Scientist: An arginine on one helix of the anti-sigma F factor antagonist from Bacillota meets several side chains of our nanobody at once. Here are both chains, each numbered sequentially rather than by an antibody scheme.

Target: MDIATQIVGDILIVKLIGELDMHSVPGFRDKIIKVMDNNLLKHLVLNLKEVRFIDSSGLGAILGRYRYLNKKGGRVLLVGLKPQVAKIFKMAGILKIMKVYDSEKLAVQELDEGGLKNA

Starting nanobody: QVQLVESGGGLVQAGGSLRLSCAASRSVPIIFLMGWYRQAPGKQRELVADIEEDGYAEYADSVKGRFTIARDNAKNTAYLQMNSLKPEDTAVYYCNALVALGGLRQLWGQGTQVTVSS

The predicted pose of the binder on its target:
Amino acid sequence: MDIATQIVGDILIVKLIGELDMHSVPGFRDKIIKVMDNNLLKHLVLNLKEVRFIDSSGLGAILGRYRYLNKKGGRVLLVGLKPQVAKIFKMAGILKIMKVYDSEKLAVQELDEGGLKNA
Amino acid sequence: QVQLVESGGGLVQAGGSLRLSCAASRSVPIIFLMGWYRQAPGKQRELVADIEEDGYAEYADSVKGRFTIARDNAKNTAYLQMNSLKPEDTAVYYCNALVALGGLRQLWGQGTQVTVSS
């Protein structure tokens, strides 16, 4: 699994390539926590367009970040899901609590419009 | 139906320890997160600790270094070891699990009173 990060304001954008599973979850989680804590970031945008597979550990890691950030008033937004991954997210009910956007730009715009000015 | 069965609360003197347990009443296909929330009178329910399937745990700042959460996936059980208890830890502690059960669901225990006397 390859991971690339970008910071826009108080938003961490994470691009993942490959599989998010029992093997890759620790690296994924550690990277996000370190970057967000070191830069005092509030929101997370997960770009999953190039993710081929996610198992229960992967879903749990995403849900763990969702719960942690929500505790601090932060949000987790998703960008792009391959059809097989989208089916897994829908069946697990994750799409009821996390919206999927077509692009990182649209996800960032949602965070700017959705209440960042009210904090 | 799946219930979370809690045990281990009670009355303890400041500086003492308690161990909470929480088990699912039957097998659940996937438990993403297990953990505890607590609620003191007149306050909002707050997350105390949770633990992912692989054993990664997160804690509220107020309990770090004093509380330890652990999980036994084979038994669908989580444990909260509470050490160096303070009067401000007094609350009802609610076990919580985030599960896949016909969709994403949050399960709650009935709550366990923890009282820490001066």
């Amino acid at each position: 699994m390859d991971i690339a990060t970008q910071i826009v304001g108080d938003i961490l954008i994470v691009k993942l390539i490959g599989e998010l599973d029992m093997h890759s979850v620790p690296g994924f989680r550690d990277k996000i926590i370190k970057v967000m804590d070191n830069n005092l970031l509030k929101h997370l945008v997960l770009n999953l367009k190039e993710v081929r597979f996610i198992d229960s550990s992967g879903l749990g890691a995403i849900l763990g970040r969702y719960r942690y950030l929500n505790k601090k008033g932060g949000r987790v937004l998703l960008v792009g899901l391959k059809p097989q991954v989208a089916k897994i997210f829908k069946m697990a009910g994750i799409l009821k609590i996390m919206k999927v956007y077509d692009s990182e730009k649209l996800a960032v715009q949602e965070l700017d419009e959705g209440g960042l000015k009210n904090a | 139906q799946v219930q979370l069965v809690e045990s281990g609360g009670g009355l303890v003197q400041a500086g003492g320890s308690l161990r909470l347990s929480c088990a699912a009443s039957r097998s659940v296909p996937i438990i993403f997160l297990m953990g505890w929330y607590r609620q003191a009178p007149g306050k909002q329910r707050e997350l105390v600790a949770d633990i992912e399937e692989d054993g990664y745990a997160e804690y509220a700042d107020s309990v770090k270094g004093r509380f330890t959460i652990a999980r036994d996936n084979a038994k669908n059980t989580a444990y909260l070891q509470m050490n160096s208890l303070k009067p401000e830890d007094t609350a009802v502690y609610y076990c919580n699990a985030l599960v896949a059960l016909g969709g994403l669901r949050q399960l709650w225990g009935q709550g366990t009173q923890v009282t820490v006397s001066s």

What surrounds that arginine?

Colleague: It is the target's Arg67, on a mostly helical surface. Arg29, Arg65 and Lys71 add positive charge, Leu59, Leu63 and Ile97 offer hydrophobic surface, and Ser56 and Ser57 form a small polar patch. All structures and binding effects we discuss come from prediction, not laboratory measurement.

Scientist: What does Ala100→Gln do in the nanobody's CDR3?

Colleague: Predicted affinity is higher, so this mutant becomes the running best. Alanine makes no lasting contact, whereas glutamine rests against the target's Ala92. Its extra reach probably adds a little buried surface.

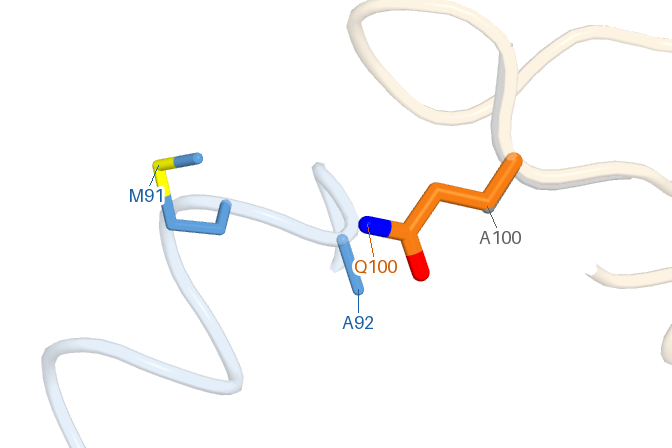
Ala100→Gln near target Met91 and Ala92, with the old side chain gray, the new one orange and target residues blue. Dashes in these pictures mark polar contacts in a single prediction; the text counts only contacts that most of the models share.

Scientist: And Asp50→Gly with Tyr56→Phe, both in CDR2?

Colleague: That mutant is predicted to bind far worse, and the model cannot place it reliably. In the running best, Asp50 forms a salt bridge with the target's Arg67, and Tyr56 lies against target Arg29 and Ile33. The replacements remove a carboxylate and a hydroxyl, and either loss could matter.

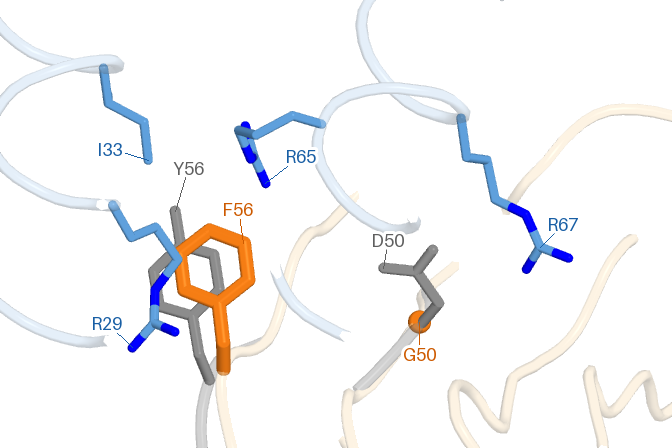
Asp50→Gly and Tyr56→Phe, overlaid on the earlier pose, with target Arg29, Ile33, Arg65 and Arg67.

Scientist: What about Glu52→Asp in CDR2 with Leu104→Thr in CDR3?

Colleague: It is far inferior by the score, with no trustworthy binding position. Glu52 pairs with the target's Arg29 and Arg65. Leu104 nestles among target Leu63, Gly93 and Ile97, and its backbone hydrogen-bonds to that of Ala92. Aspartate shortens the charge's reach and threonine offers less hydrophobic bulk, but their effects cannot be separated.

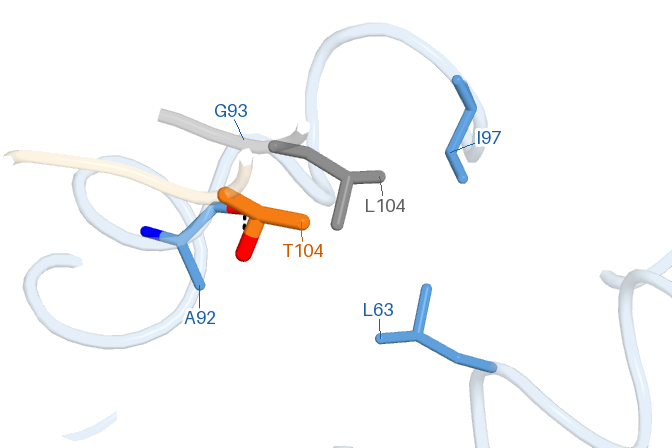
Leu104→Thr with target Leu63, Ala92, Gly93 and Ile97.

Scientist: How does Glu52→Trp fare on its own?

Colleague: It is much less likely to bind, by the model, which finds no dependable arrangement. Tryptophan cannot form glutamate's salt bridges with target Arg29 and Arg65, and its large ring may crowd the helix. I infer that this position suits an acid with glutamate's reach.

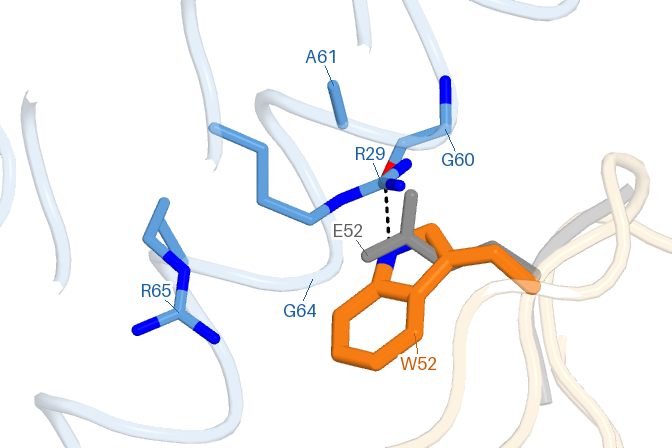
Glu52→Trp with target Arg29, Gly60, Ala61, Gly64 and Arg65.

Scientist: Suppose we combine Leu33→Tyr in CDR1 with Glu58→Gln in CDR2?

Colleague: That is expected to hurt greatly. Tyrosine keeps leucine's contact with the target's Arg67 but loses Gly64. Glu58 has a salt bridge to target Arg65 and leans on Tyr68, while glutamine only grazes them. The nanobody's Tyr37 also takes over from its Gln106 in hydrogen-bonding to Arg67. Added bulk, lost charge or both could be responsible.

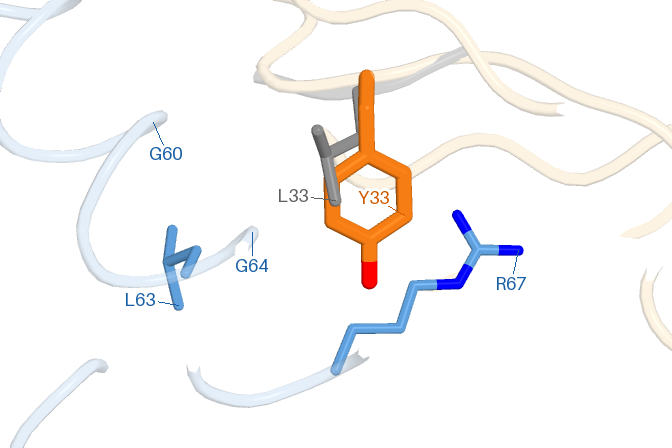
Leu33→Tyr with target Gly60, Leu63, Gly64 and Arg67.

Scientist: What follows from Phe32→His in CDR1 with Leu104→Phe?

Colleague: Predicted affinity is far lower, and the binding position becomes uncertain. Phe32 covers the target's Leu59, Gly60 and Leu63, and Leu104 also touches Leu63. Histidine is more polar and phenylalanine bulkier than what each replaces, so the pair may disrupt one hydrophobic patch from two sides.

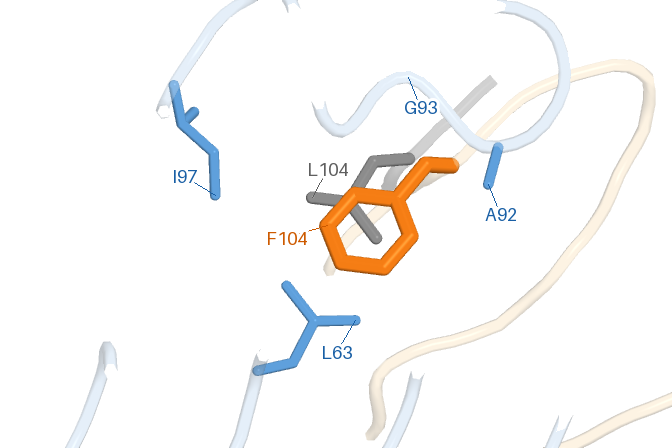
Leu104→Phe, overlaid on the earlier pose, with target Leu63, Ala92, Gly93 and Ile97.

Scientist: And Ile30→Val in CDR1 with Glu53→Ile in CDR2?

Colleague: This mutant is predicted to bind better, and both replacements join the running best. Valine keeps isoleucine's contact with the target's Ser56. Glu53 hydrogen-bonds to target Ser56 and Ser57, including the latter's backbone, whereas Ile53 simply sits against Ser56. Those bonds may not repay the cost of taking a charge out of water, though neither replacement appears alone.

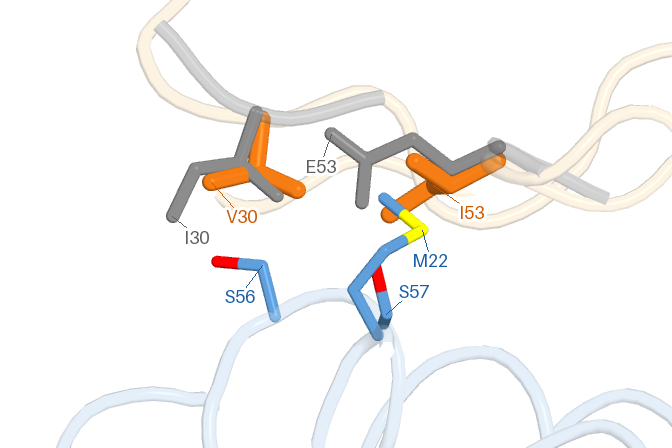
Glu53→Ile and Ile30→Val with target Met22, Ser56 and Ser57.

Scientist: What does Glu58→Asp do?

Colleague: Predicted affinity is about the same, and the running best stays. Aspartate retains the salt bridge to the target's Arg65 but gives up the contact with Tyr68. Here charge seems to matter more than length.

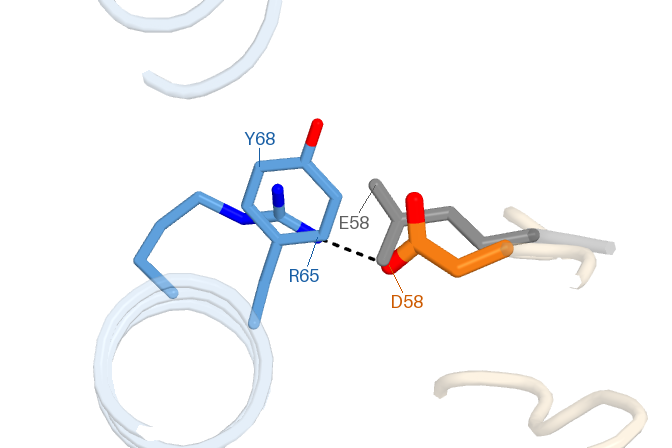
Glu58→Asp with target Arg65 and Tyr68.

Scientist: How about Asp54→Tyr in CDR2 with Leu104→Arg?

Colleague: It is predicted to bind much worse, without a convincing placement. Tyrosine removes the acid that pairs with the target's Arg29. Arginine puts a charge where leucine meets target Leu63 and Ile97, on an already positive surface. Either could explain the result.

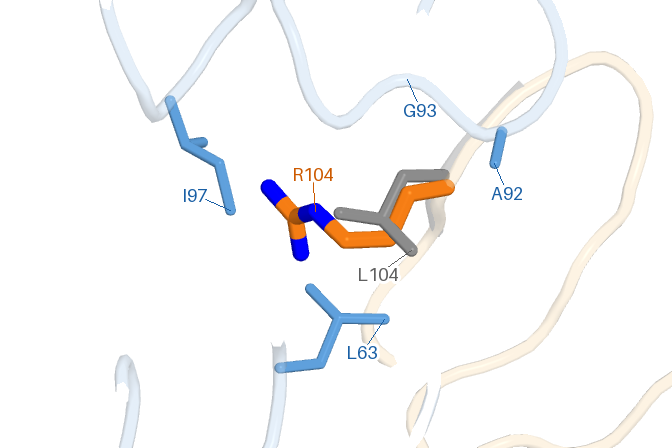
Leu104→Arg with target Leu63, Ala92, Gly93 and Ile97.

Scientist: What happens with Gly103→Tyr in CDR3?

Colleague: The mutant is inferior by the score. Glycine only brushes the target's Met91, Ala92 and Gly93, and tyrosine just skims the first two. The nanobody's Gln100 gains a hydrogen bond to the Met91 backbone, so contacts hardly explain the decline. The loop may need glycine's backbone freedom.

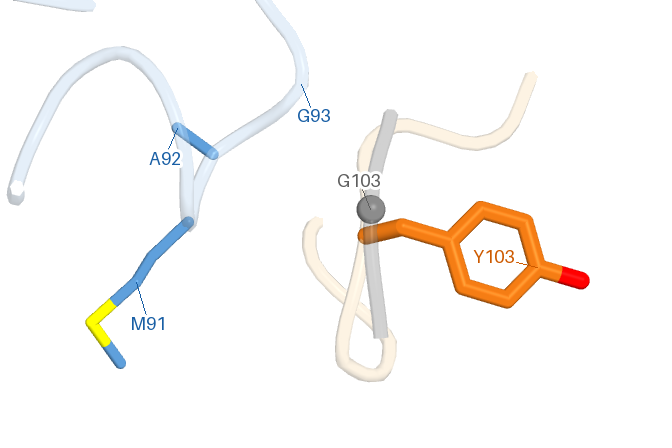
Gly103→Tyr with target Met91, Ala92 and Gly93.

Scientist: And Gly103→Glu?

Colleague: It is less likely to bind, by the model. Glutamate makes a salt bridge to the target's Lys96, while the nanobody's Gln100 trades its contact with target Ala92 for a hydrogen bond to the Met91 backbone. An exposed salt bridge may be worth less than the loop shape that glycine allows.

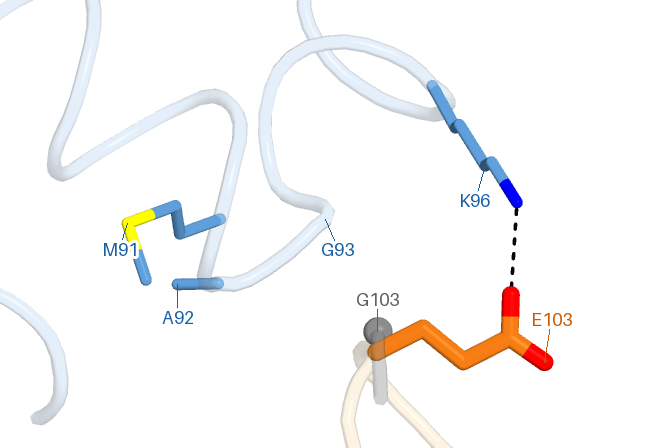
Gly103→Glu with target Met91, Ala92, Gly93 and Lys96.

Scientist: What about Leu33→Ile with Tyr56→Trp?

Colleague: The pair is expected to help, and both enter the running best. Leucine touches the target's Leu63, Gly64 and Arg67, whereas isoleucine keeps only Leu63. Tryptophan retains tyrosine's contacts with target Arg29 and Ile33 and adds Arg65, plausibly because a broad ring lies well against arginine.

The nanobody's other contacts shift too. Tyr37 hydrogen-bonds to target Arg67, while Asp50 and Gln106 lose their bonds to it. Glu58 moves its salt bridge from target Arg65 to Lys71, and Ile53 reaches target Ser57. Neither replacement can take sole credit.

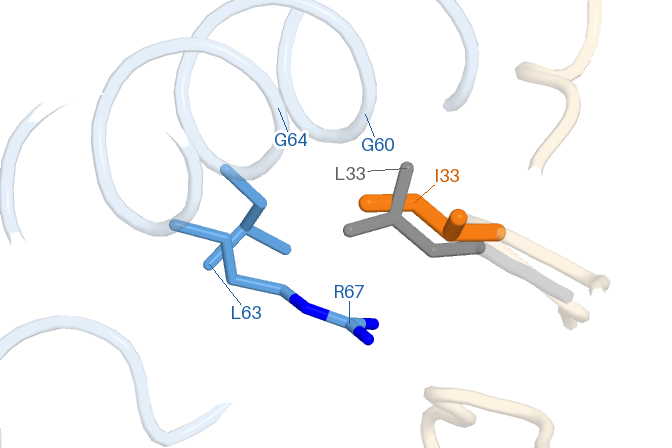
Leu33→Ile with target Gly60, Leu63, Gly64 and Arg67.

Scientist: What is the effect of Leu98→Gly in CDR3?

Colleague: Predicted affinity is much lower. Leucine rests on the target's Leu63, while glycine makes only faint contact with Arg67. The nanobody's Asp50 regains its salt bridge to Arg67, but Val30, Glu58 and Gln100 each lose a contact. Removing the side chain probably leaves a hydrophobic gap and unsettles the fit.

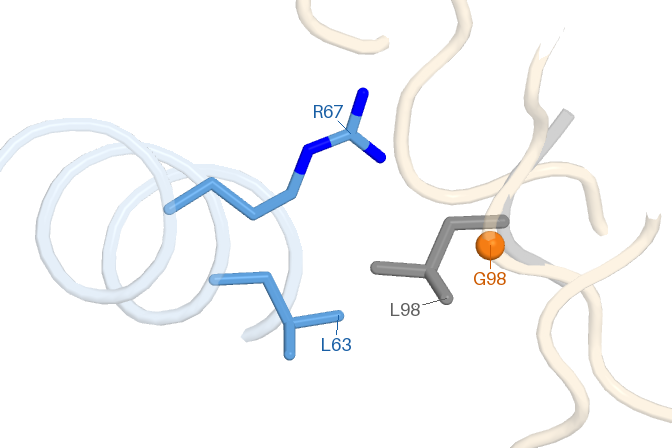
Leu98→Gly with target Leu63 and Arg67.

Scientist: And Asn96→Arg, in the same loop?

Colleague: That is expected to hurt. Asparagine hydrogen-bonds to the target's Arg67, and arginine instead brings a positive charge close to it. Repulsion is the likely cause, and the nanobody's Leu104 also loses touch with target Ile97.

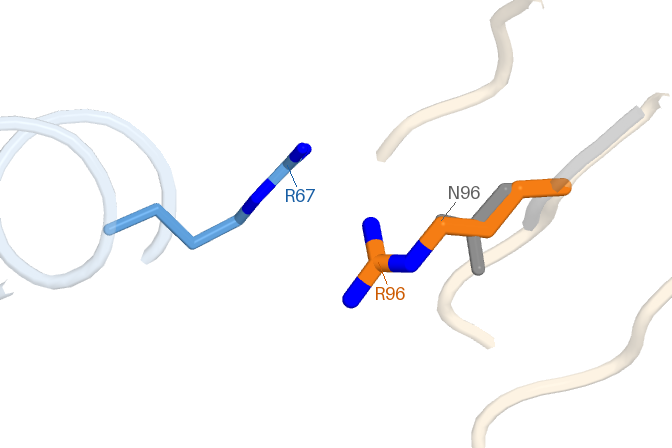
Asn96→Arg with target Arg67.

Scientist: How does Ile53→Tyr with Leu98→Val compare?

Colleague: It is far inferior by the score. Tyrosine touches the target's Ser56 and Ser57 as isoleucine does, although the nanobody's Val30 and Phe32 both lose Ser56. Valine contacts target Arg67 instead of Leu63. That echoes the glycine mutant and suggests leucine's length matters, but crowding by tyrosine could contribute.

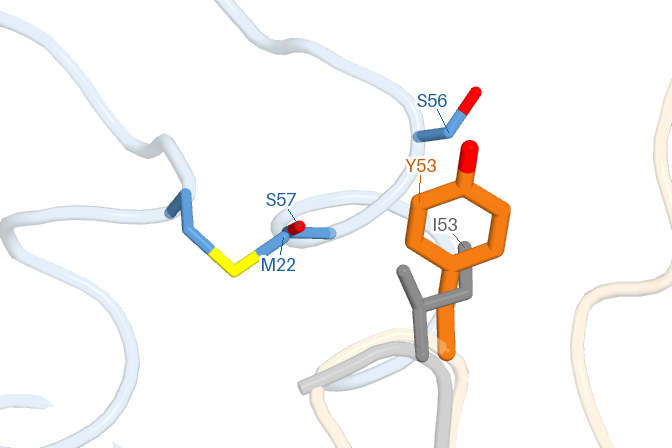
Ile53→Tyr with target Met22, Ser56 and Ser57.

Scientist: What about Gly103→Ser with Leu104→Phe?

Colleague: This mutant is much less likely to bind, by the model. Serine has only glancing contact with the target's Ala92 and Lys96. Phenylalanine still meets target Leu63, Gly93 and Ile97, but the backbone hydrogen bond to Ala92 disappears, and the nanobody's Leu98 shifts from Leu63 to Arg67. Either replacement might distort the loop.

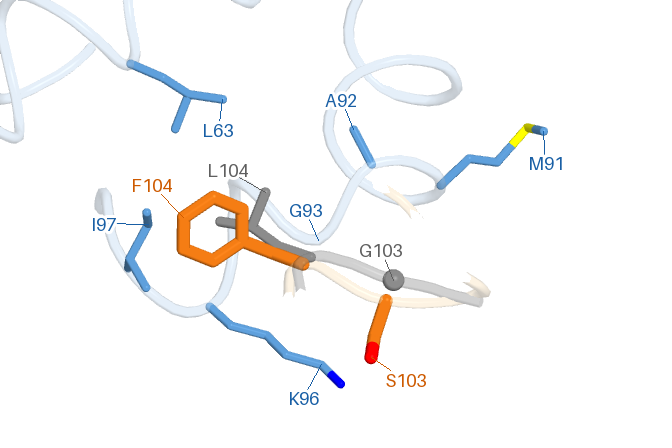
Gly103→Ser and Leu104→Phe with target Leu63, Met91, Ala92, Gly93, Lys96 and Ile97.

Scientist: And Asp50→Gln with Gly103→Phe?

Colleague: It is predicted to bind worse. Asp50 now only grazes the target's Arg67, as does glutamine, and phenylalanine makes scant contact with target Ala92. The nanobody's Leu104 loses its backbone bond to Ala92. That fits a need for glycine at 103, though the lost negative charge may count too.

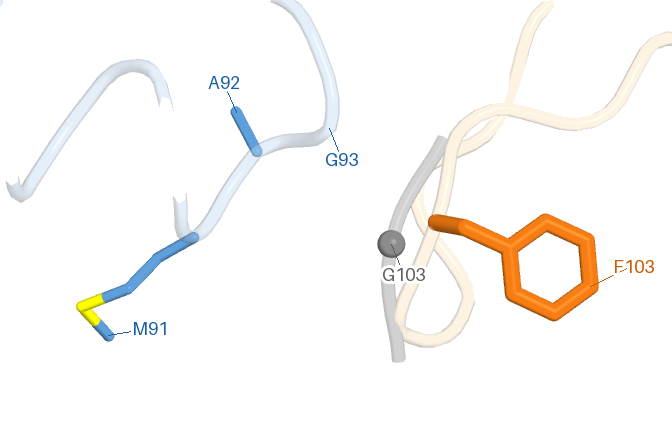
Gly103→Phe with target Met91, Ala92 and Gly93.

Scientist: What does Ile33→Arg with Gly103→Leu give?

Colleague: Predicted affinity is far lower. Arginine gives up isoleucine's contact with the target's Leu63 and presses a like charge against Arg67. Leucine reaches target Lys96, but the nanobody's Val30, Trp56 and Glu58 each lose a contact. Repulsion and a less flexible loop are both plausible causes.

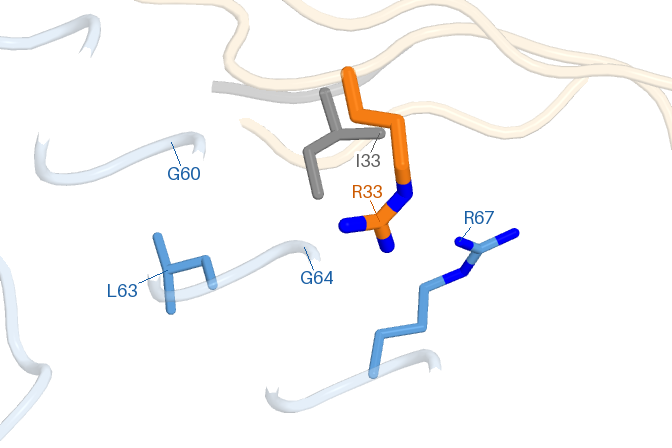
Ile33→Arg with target Gly60, Leu63, Gly64 and Arg67.

Scientist: Which design comes out best overall?

Colleague: The one carrying Ile30→Val, Leu33→Ile, Glu53→Ile, Tyr56→Trp and Ala100→Gln. It is predicted to bind far better than the starting nanobody, and its interface is modelled with confidence.

Final nanobody: QVQLVESGGGLVQAGGSLRLSCAASRSVPVIFIMGWYRQAPGKQRELVADIEIDGWAEYADSVKGRFTIARDNAKNTAYLQMNSLKPEDTAVYYCNALVQLGGLRQLWGQGTQVTVSS

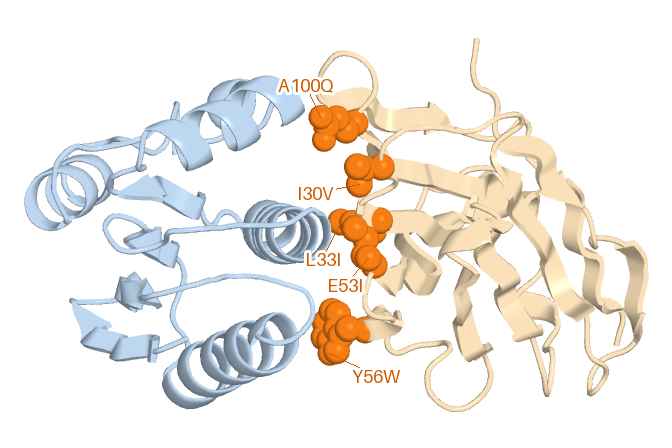
The final complex, with the target pale blue, the nanobody pale orange and side chains that differ from the start as orange spheres.

Scientist: So what does this target want from a binder?

Colleague: The predictions favor well-fitted hydrophobic side chains around the target's Leu63, supplied by the nanobody's Phe32, Ile33, Leu98 and Leu104. Leu104 also bonds to the backbone of target Ala92, with flexible Gly103 beside it and Gln100 adding contact.

Facing the positive surface, they favor the nanobody's Glu52 and Asp54 against target Arg29, an acid at 58 near target Arg65 or Lys71, and neutral hydrogen-bond partners, Tyr37 and Asn96, for target Arg67. The nanobody's Trp56 across the arginines and its Val30 and Ile53 over the serines also fit, though each arrives as part of a pair.

By these predictions, a binder should avoid positive charge near target Arg67, a bulky ring in place of its Glu52, a shorter side chain at its position 98, and replacement of its Gly103, even for a new salt bridge. Every mutant that replaces its Leu104 also fares far worse, although each carries a second replacement.